A glutamine on one of the strands of bL21, a protein of the large bacterial ribosomal subunit, offers a polar foothold amid hydrophobic side chains and lysines. A 75-residue minibinder is modelled with two helices lying across this site.

Target sequence: MEFAVIKTGGKQYKVSVGDSVNIEKMRGEFKEGDKITFDKVLLVDNGKDTTTIGTPYIDGAKVEAVLEKIGRAKKVIVIKYKQKSRYFKKNGHRQPFFKVKIAAIV

Starting binder: EEEEEEELEEILEEVDIAIELIEFLIDYMKEASRKRKRQLVALLKEYIRYWFDKANEEQRKVFNRLMRELMKQLQ

Predicted complex (target, then binder):
Amino acid sequence: MEFAVIKTGGKQYKVSVGDSVNIEKMRGEFKEGDKITFDKVLLVDNGKDTTTIGTPYIDGAKVEAVLEKIGRAKKVIVIKYKQKSRYFKKNGHRQPFFKVKIAAIV
Amino acid sequence: EEEEEEELEEILEEVDIAIELIEFLIDYMKEASRKRKRQLVALLKEYIRYWFDKANEEQRKVFNRLMRELMKQLQ
Repeated sequence: MEFAVIKTGGKQYKVSVGDSVNIEKMRGEFKEGDKITFDKVLLVDNGKDTTTIGTPYIDGAKVEAVLEKIGRAKKVIVIKYKQKSRYFKKNGHRQPFFKVKIAAIV
Repeated sequence: EEEEEEELEEILEEVDIAIELIEFLIDYMKEASRKRKRQLVALLKEYIRYWFDKANEEQRKVFNRLMRELMKQLQ
């Protein structure tokens, strides 16, 4: 299956046409139903025999999406690892997110 | 001086972007056909070489590990 890897909001996302993906909220004025174009595309794989990779972005590649939902993540319930300090999370507020539906990899 | 430091930081950030993508692709190819693995290994060897020259010492250590993991895919 064809996919792309995009970078938005400091994170990388593997996306395919038809996916709904939760991403970090983008700056600007947006409403549900808006079309969003991602132009920071790191990689496109055609799902068969061809992979294109950028340095770091593929010139001219785009991923088109539709904004489905603007929301905030629910408060995270903290899971304890009391005897191991690998448990350093900043919890206590809800992260805003965009849920987007991937329409095309161009 | 300050402009040079900002350019270096941008380059090192781009190297980190590349490292993350390589780690994803190594995991991704574990389930790929042998033909597909060979294609991706060839691609990633050149990609690593490209970024290695721009990397700092710590990033180069990461690339050395990634190259070893990449070569294991052909076994």

The binder's first helix runs past that glutamine, Gln12, and over the target's Phe3, Val5 and Leu42. Its second helix reaches the target's stretch from Asp45 to Pro56. All structures and effects here are computed, and none has been checked by experiment.

## Candidate 1: D27E

D27E is predicted to leave binding about the same. Neither aspartate nor the longer glutamate keeps steady contact with the target from this spot on the first helix. The starting design stays.

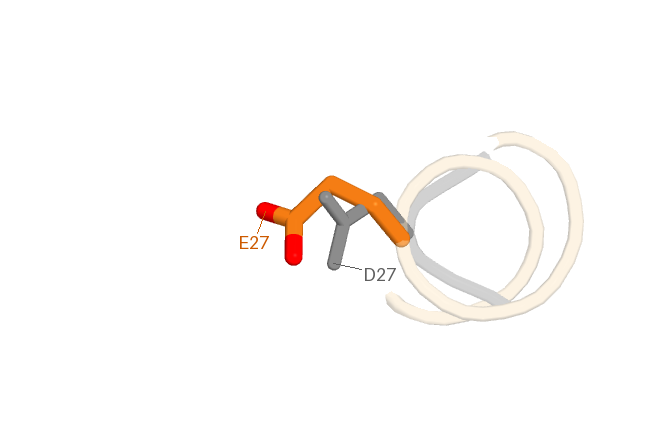
D27E, with no target residue near enough to draw, in the colours used for all close-ups: old side chain gray, new one orange, target residues blue. The close-ups each come from a single predicted structure, whose polar contacts are dashed; only those that persist from model to model count as bonds in the text.

## Candidate 2: L25V and W51Y

Together, L25V and W51Y make little difference to predicted binding. The binder's Leu25 rests on the target's Leu43, and its Trp51 on Thr55 and Pro56, while the smaller replacements only graze those partners. New contacts with the target's Leu42 and Asp49 may compensate. Neither mutation is kept.

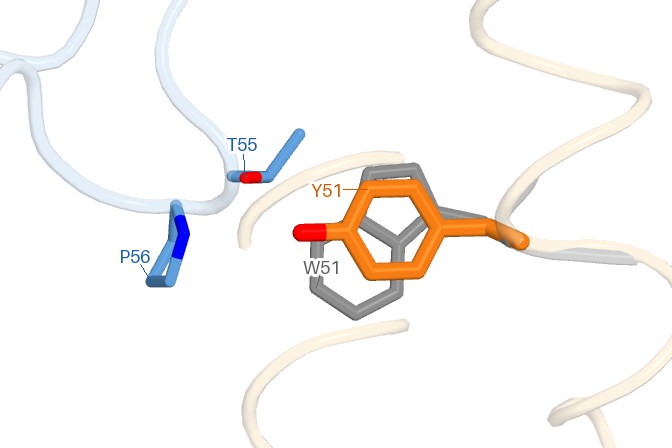
W51Y beside the target's Thr55 and Pro56.

## Candidate 3: Y28V

Y28V is predicted to impair binding. The binder's Tyr28 lies against the target's Phe3, whereas valine meets Lys14 instead. Losing the aromatic pairing may be costly in this version of the binder, even though its Glu20 gains a salt bridge to the target's Lys7. Tyrosine stays.

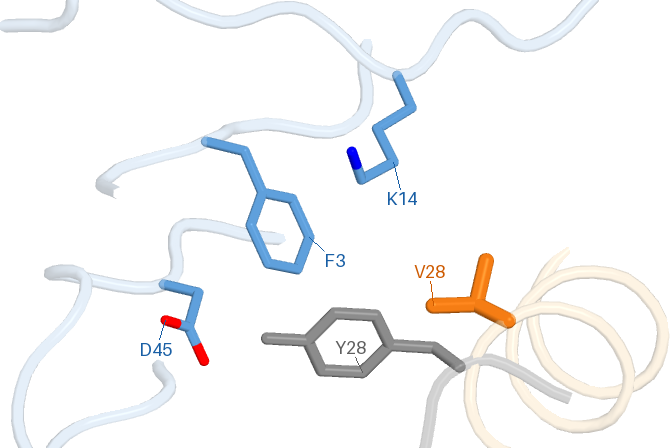
Y28V with the target's Phe3, Lys14 and Asp45.

## Candidate 4: L21W

With L21W, predicted binding diminishes sharply. The binder's Leu21 sits among the target's Val5, Leu43 and Ile53, and with tryptophan there the complex cannot be modelled with confidence. The large ring system is probably too bulky for this hydrophobic patch, and the mutation is dropped.

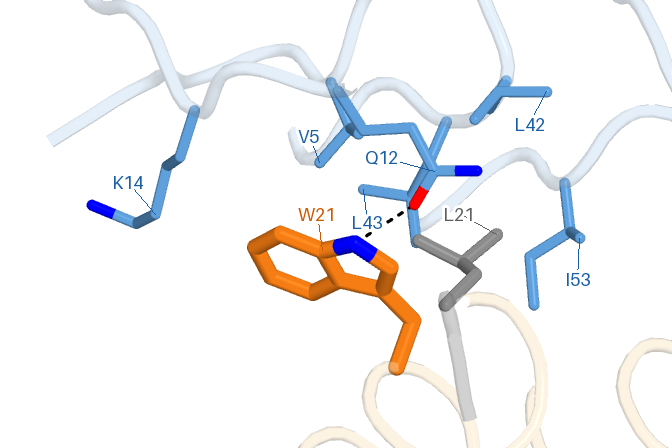
L21W among the target's Val5, Gln12, Lys14, Leu42, Leu43 and Ile53.

## Candidate 5: F24L and E46D

The pair F24L and E46D is predicted to improve binding. At binder position 24, leucine keeps phenylalanine's contacts with the target's Val5 and Lys14 and trades Phe3 for Gln12. The binder's Leu21 gains a backbone hydrogen bond with Gln12, and its Arg36 shifts a hydrogen bond from the target's Thr51 to the backbone of Lys48.

Position 46, on the second helix, has no steady contact either way. A closer fit around the leucine is plausible, but neither mutation is tested alone. Both enter the best design so far.

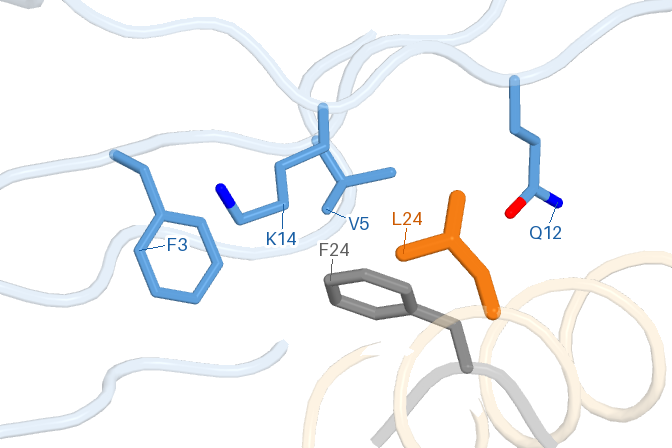
F24L with the target's Phe3, Val5, Gln12 and Lys14.

## Candidate 6: E3L, L8I and Y28V

Combining E3L, L8I and Y28V is predicted to boost binding. Binder positions 3 and 8 make no lasting contact with the target, and Val28 keeps Lys14 while giving up Phe3, so the contacts do not explain the gain. Y28V alone fared worse in the starting design, which suggests that its effect depends on context or is outweighed by its companions. All three are carried forward.

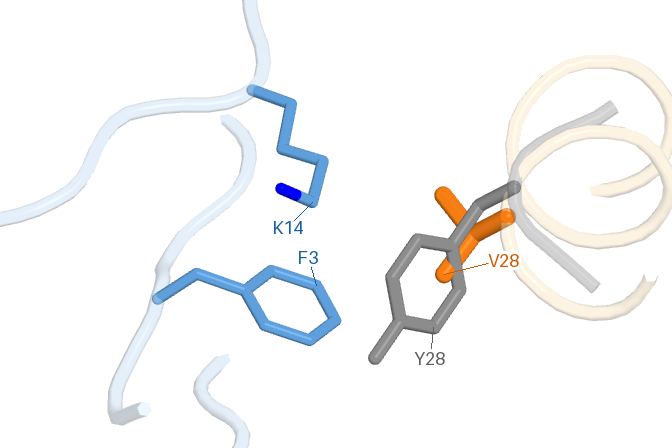
Y28V next to the target's Phe3 and Lys14.

## Candidate 7: D27E

In the updated binder, D27E again has no clear effect on predicted binding. The side chain keeps its charge and still finds no steady partner on the target, so aspartate remains.

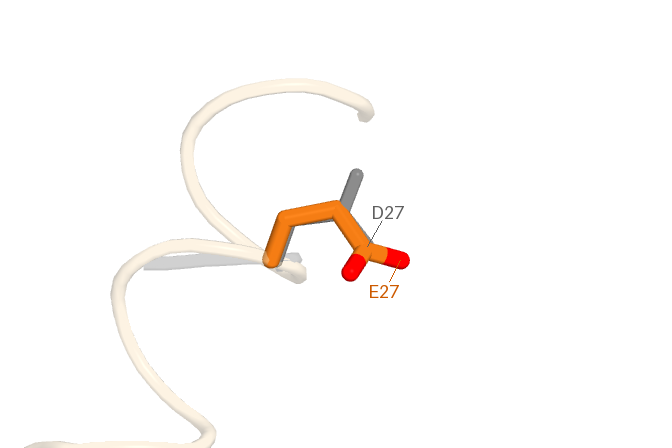
D27E, with no target residue within drawing range.

## Candidate 8: I17T, L25E and Y50H

I17T, L25E and Y50H together are predicted to impair binding severely. The binder's Ile17 lies against the target's Lys7 and Leu42, and threonine loses Lys7 while still hydrogen bonding to Gln12. Glu25 gives up leucine's contact with the target's Phe3 and brings a negative charge close to Asp45. His50 touches the target's Thr55, as tyrosine does.

Charge repulsion and reduced hydrophobic cover are likely contributors, though their shares cannot be separated. None of these mutations is kept.

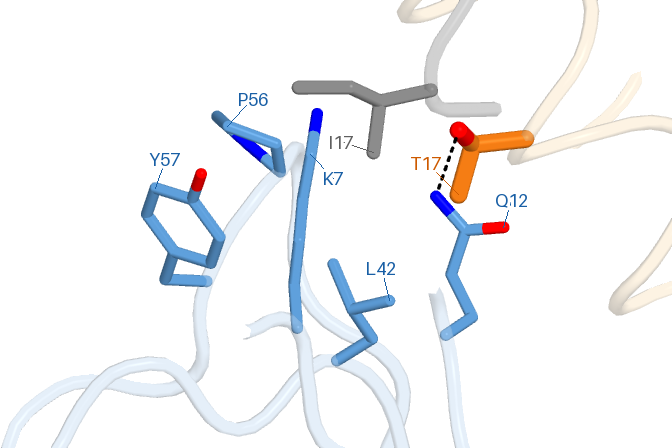
I17T with the target's Lys7, Gln12, Leu42, Pro56 and Tyr57.

## Candidate 9: I17S and L40H

Predicted binding diminishes with I17S and L40H. The binder's Ser17 keeps the backbone hydrogen bond with Gln12 and adds a hydrogen bond to Lys7, but loses isoleucine's packing against the target's Lys7 and Leu42. Binder position 40 only brushes Asp45 and Thr51, before and after.

Both candidates with a small polar residue at 17 fare worse, hinting that hydrophobic bulk helps there, although each carries other mutations. The pair is discarded.

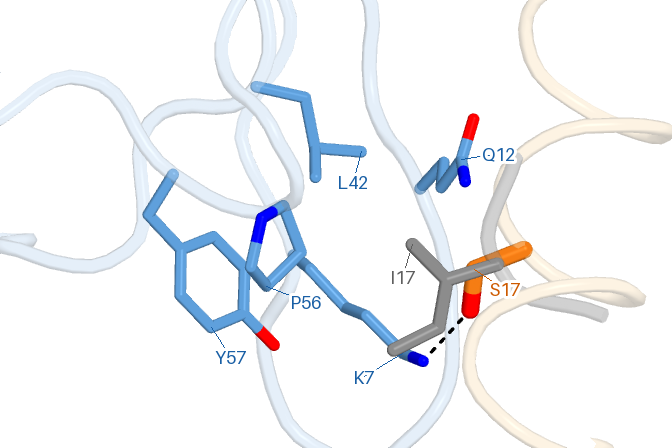
I17S near the target's Lys7, Gln12, Leu42, Pro56 and Tyr57.

## Candidate 10: L21E

L21E is predicted to diminish binding greatly. In the best design so far, Leu21 nestles against the target's Val5 and Ile53, and the glutamate version yields no reliable arrangement of the two chains. Burying a charge among hydrocarbon side chains is probably too costly. Leucine stays.

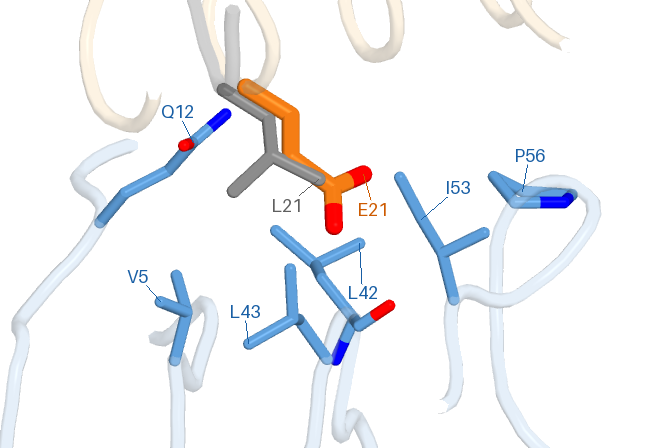
L21E among the target's Val5, Gln12, Leu42, Leu43, Ile53 and Pro56.

## Candidate 11: E20D

Predicted binding holds about level with E20D. The binder's Glu20 leans on the target's Gln12, which the shorter aspartate hardly reaches. That contact seems to contribute little, and the mutation is not adopted.

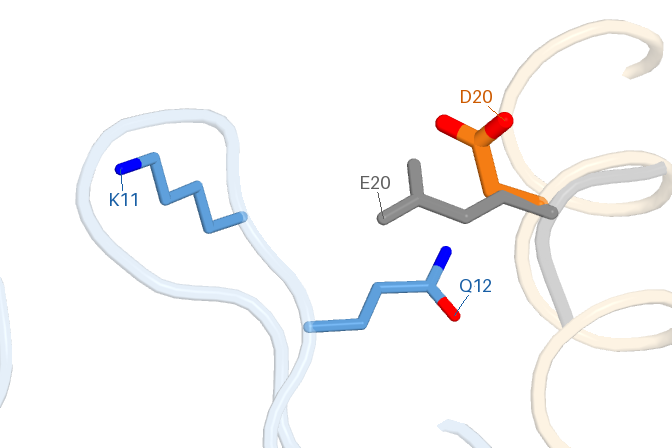
E20D beside the target's Lys11 and Gln12.

## Candidate 12: L21I

L21I is predicted to impair binding heavily. Isoleucine still touches the target's Val5 and Ile53 and adds Leu42, but the backbone hydrogen bonds from binder positions 17 and 21 to Gln12 both disappear.

Isoleucine matches leucine in size and branches closer to the backbone, which may shift how the helix seats. Being hydrophobic is apparently not enough here, and leucine is retained.

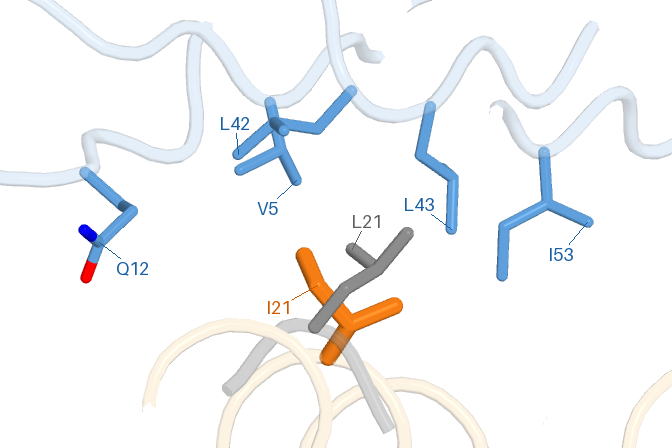
L21I with the target's Val5, Gln12, Leu42, Leu43 and Ile53.

## Candidate 13: L24Y

For L24Y, the prediction is that binding diminishes steeply. Tyrosine keeps leucine's contacts with the target's Val5 and Lys14 and adds a hydrogen bond to the Lys14 backbone. The binder's Glu20 also gains polar links to Lys7 and Gln12, while its Leu25 loses Phe3.

These contacts do not readily account for so large a drop. Phenylalanine was accommodated here in the starting design, so the extra hydroxyl or the changed neighbours may be responsible. Leu24 stays.

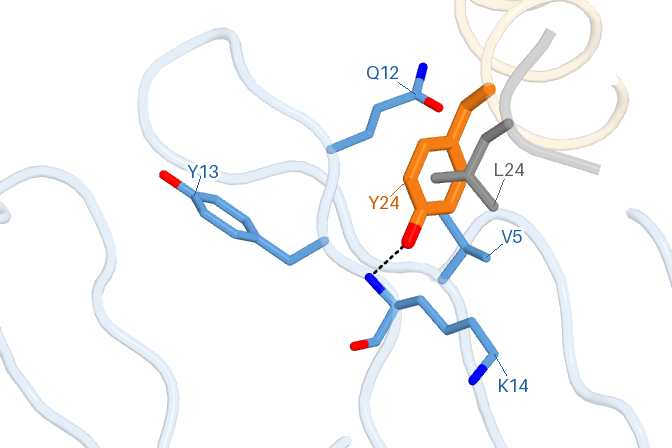
L24Y with the target's Val5, Gln12, Tyr13 and Lys14.

## Candidate 14: Y47H

Y47H leaves predicted binding essentially unchanged. On the second helix, histidine rests against the target's Ile53 just as tyrosine does, so either ring seems sufficient. The best design so far keeps tyrosine.

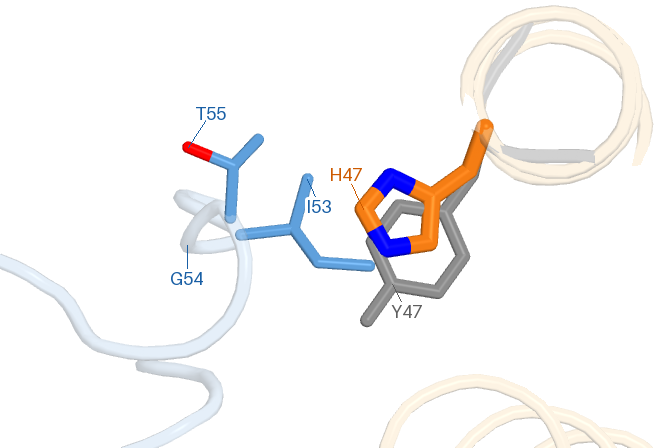
Y47H alongside the target's Ile53, Gly54 and Thr55.

## Candidate 15: R36K

R36K is predicted to improve binding. Lysine preserves arginine's salt bridge with the target's Asp45 and adds a hydrogen bond to the backbone of Lys48. Nearby, the binder's Gln39 now touches the target's Asp49 and hydrogen bonds to Thr51. Lysine's compact charged tip may let the second helix settle closer to this loop. The mutation joins the best design so far.

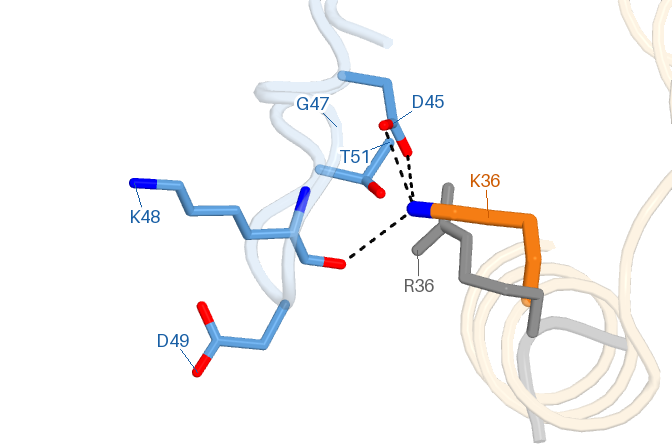
R36K with the target's Asp45, Gly47, Lys48, Asp49 and Thr51.

## Candidate 16: L21A, Q39R and Y50A

The combination of L21A, Q39R and Y50A is predicted to impair binding drastically, and no dependable complex emerges. The alanines strip away side chains that covered the target's Val5, Leu42, Ile53 and Thr55, while arginine replaces the glutamine that hydrogen bonded to Thr51 and the Asp49 backbone.

An underfilled patch at binder position 21 would fit that position's sensitivity, but all three mutations may contribute. None is kept.

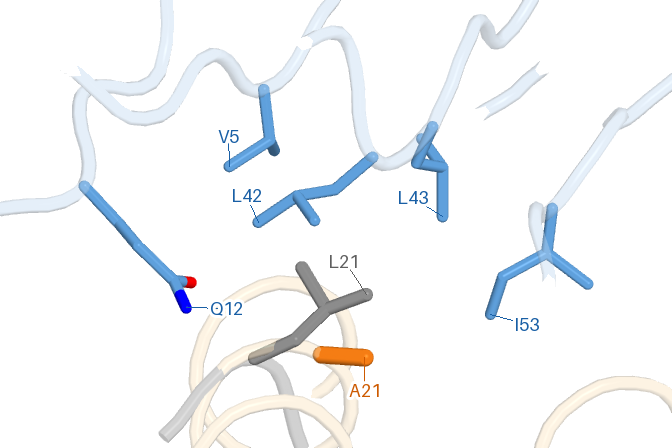
L21A laid onto the earlier design's pose, with the target's Val5, Gln12, Leu42, Leu43 and Ile53.

## What this target wants

The best design overall is candidate 15, carrying E3L, L8I, F24L, Y28V, R36K and E46D. Its interface is modelled with confidence, and it is predicted to bind far better than the starting design.

Final binder: EELEEEEIEEILEEVDIAIELIELLIDVMKEASRKKKRQLVALLKDYIRYWFDKANEEQRKVFNRLMRELMKQLQ

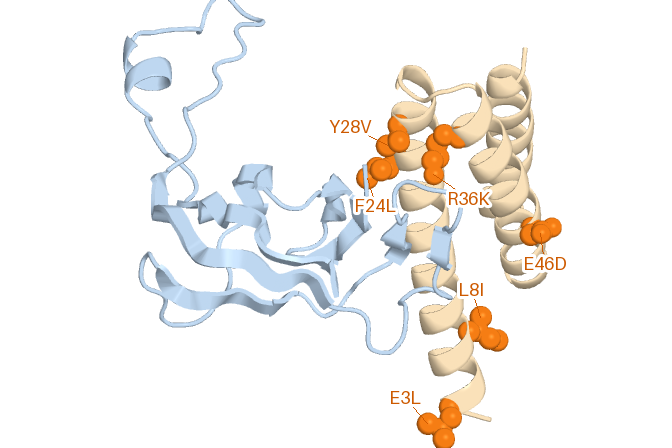
The whole final complex, with the target pale blue, the binder pale orange and side chains that differ from the start as orange spheres.

Above all, the predictions favor leucine at binder position 21, against the target's Val5, Leu42 and Ile53. Bulkier, charged and differently branched replacements all fare much worse. Around it they favor leucine at 24 and, less certainly, isoleucine at 17 and a hydrophobic residue at 25, with the backbone hydrogen bonds to the target's Gln12 intact.

On the second helix, they favor lysine at 36 facing the target's Asp45, supported by the binder's Gln39 beside Asp49 and Thr51. Rings at 47, 50 and 51 cover the target from Ile53 to Pro56, with some latitude at 47 and 51. Binder positions 20 and 27 accept either acidic residue, and the choice at 28 appears to depend on context.

The predictions argue against tyrosine at 24 and, more tentatively, against small polar residues at 17 or a negative charge at 25 near the target's Asp45. Here, extra hydrogen bonds do not guarantee better predicted binding, and a well-fitted hydrophobic centre appears to come first.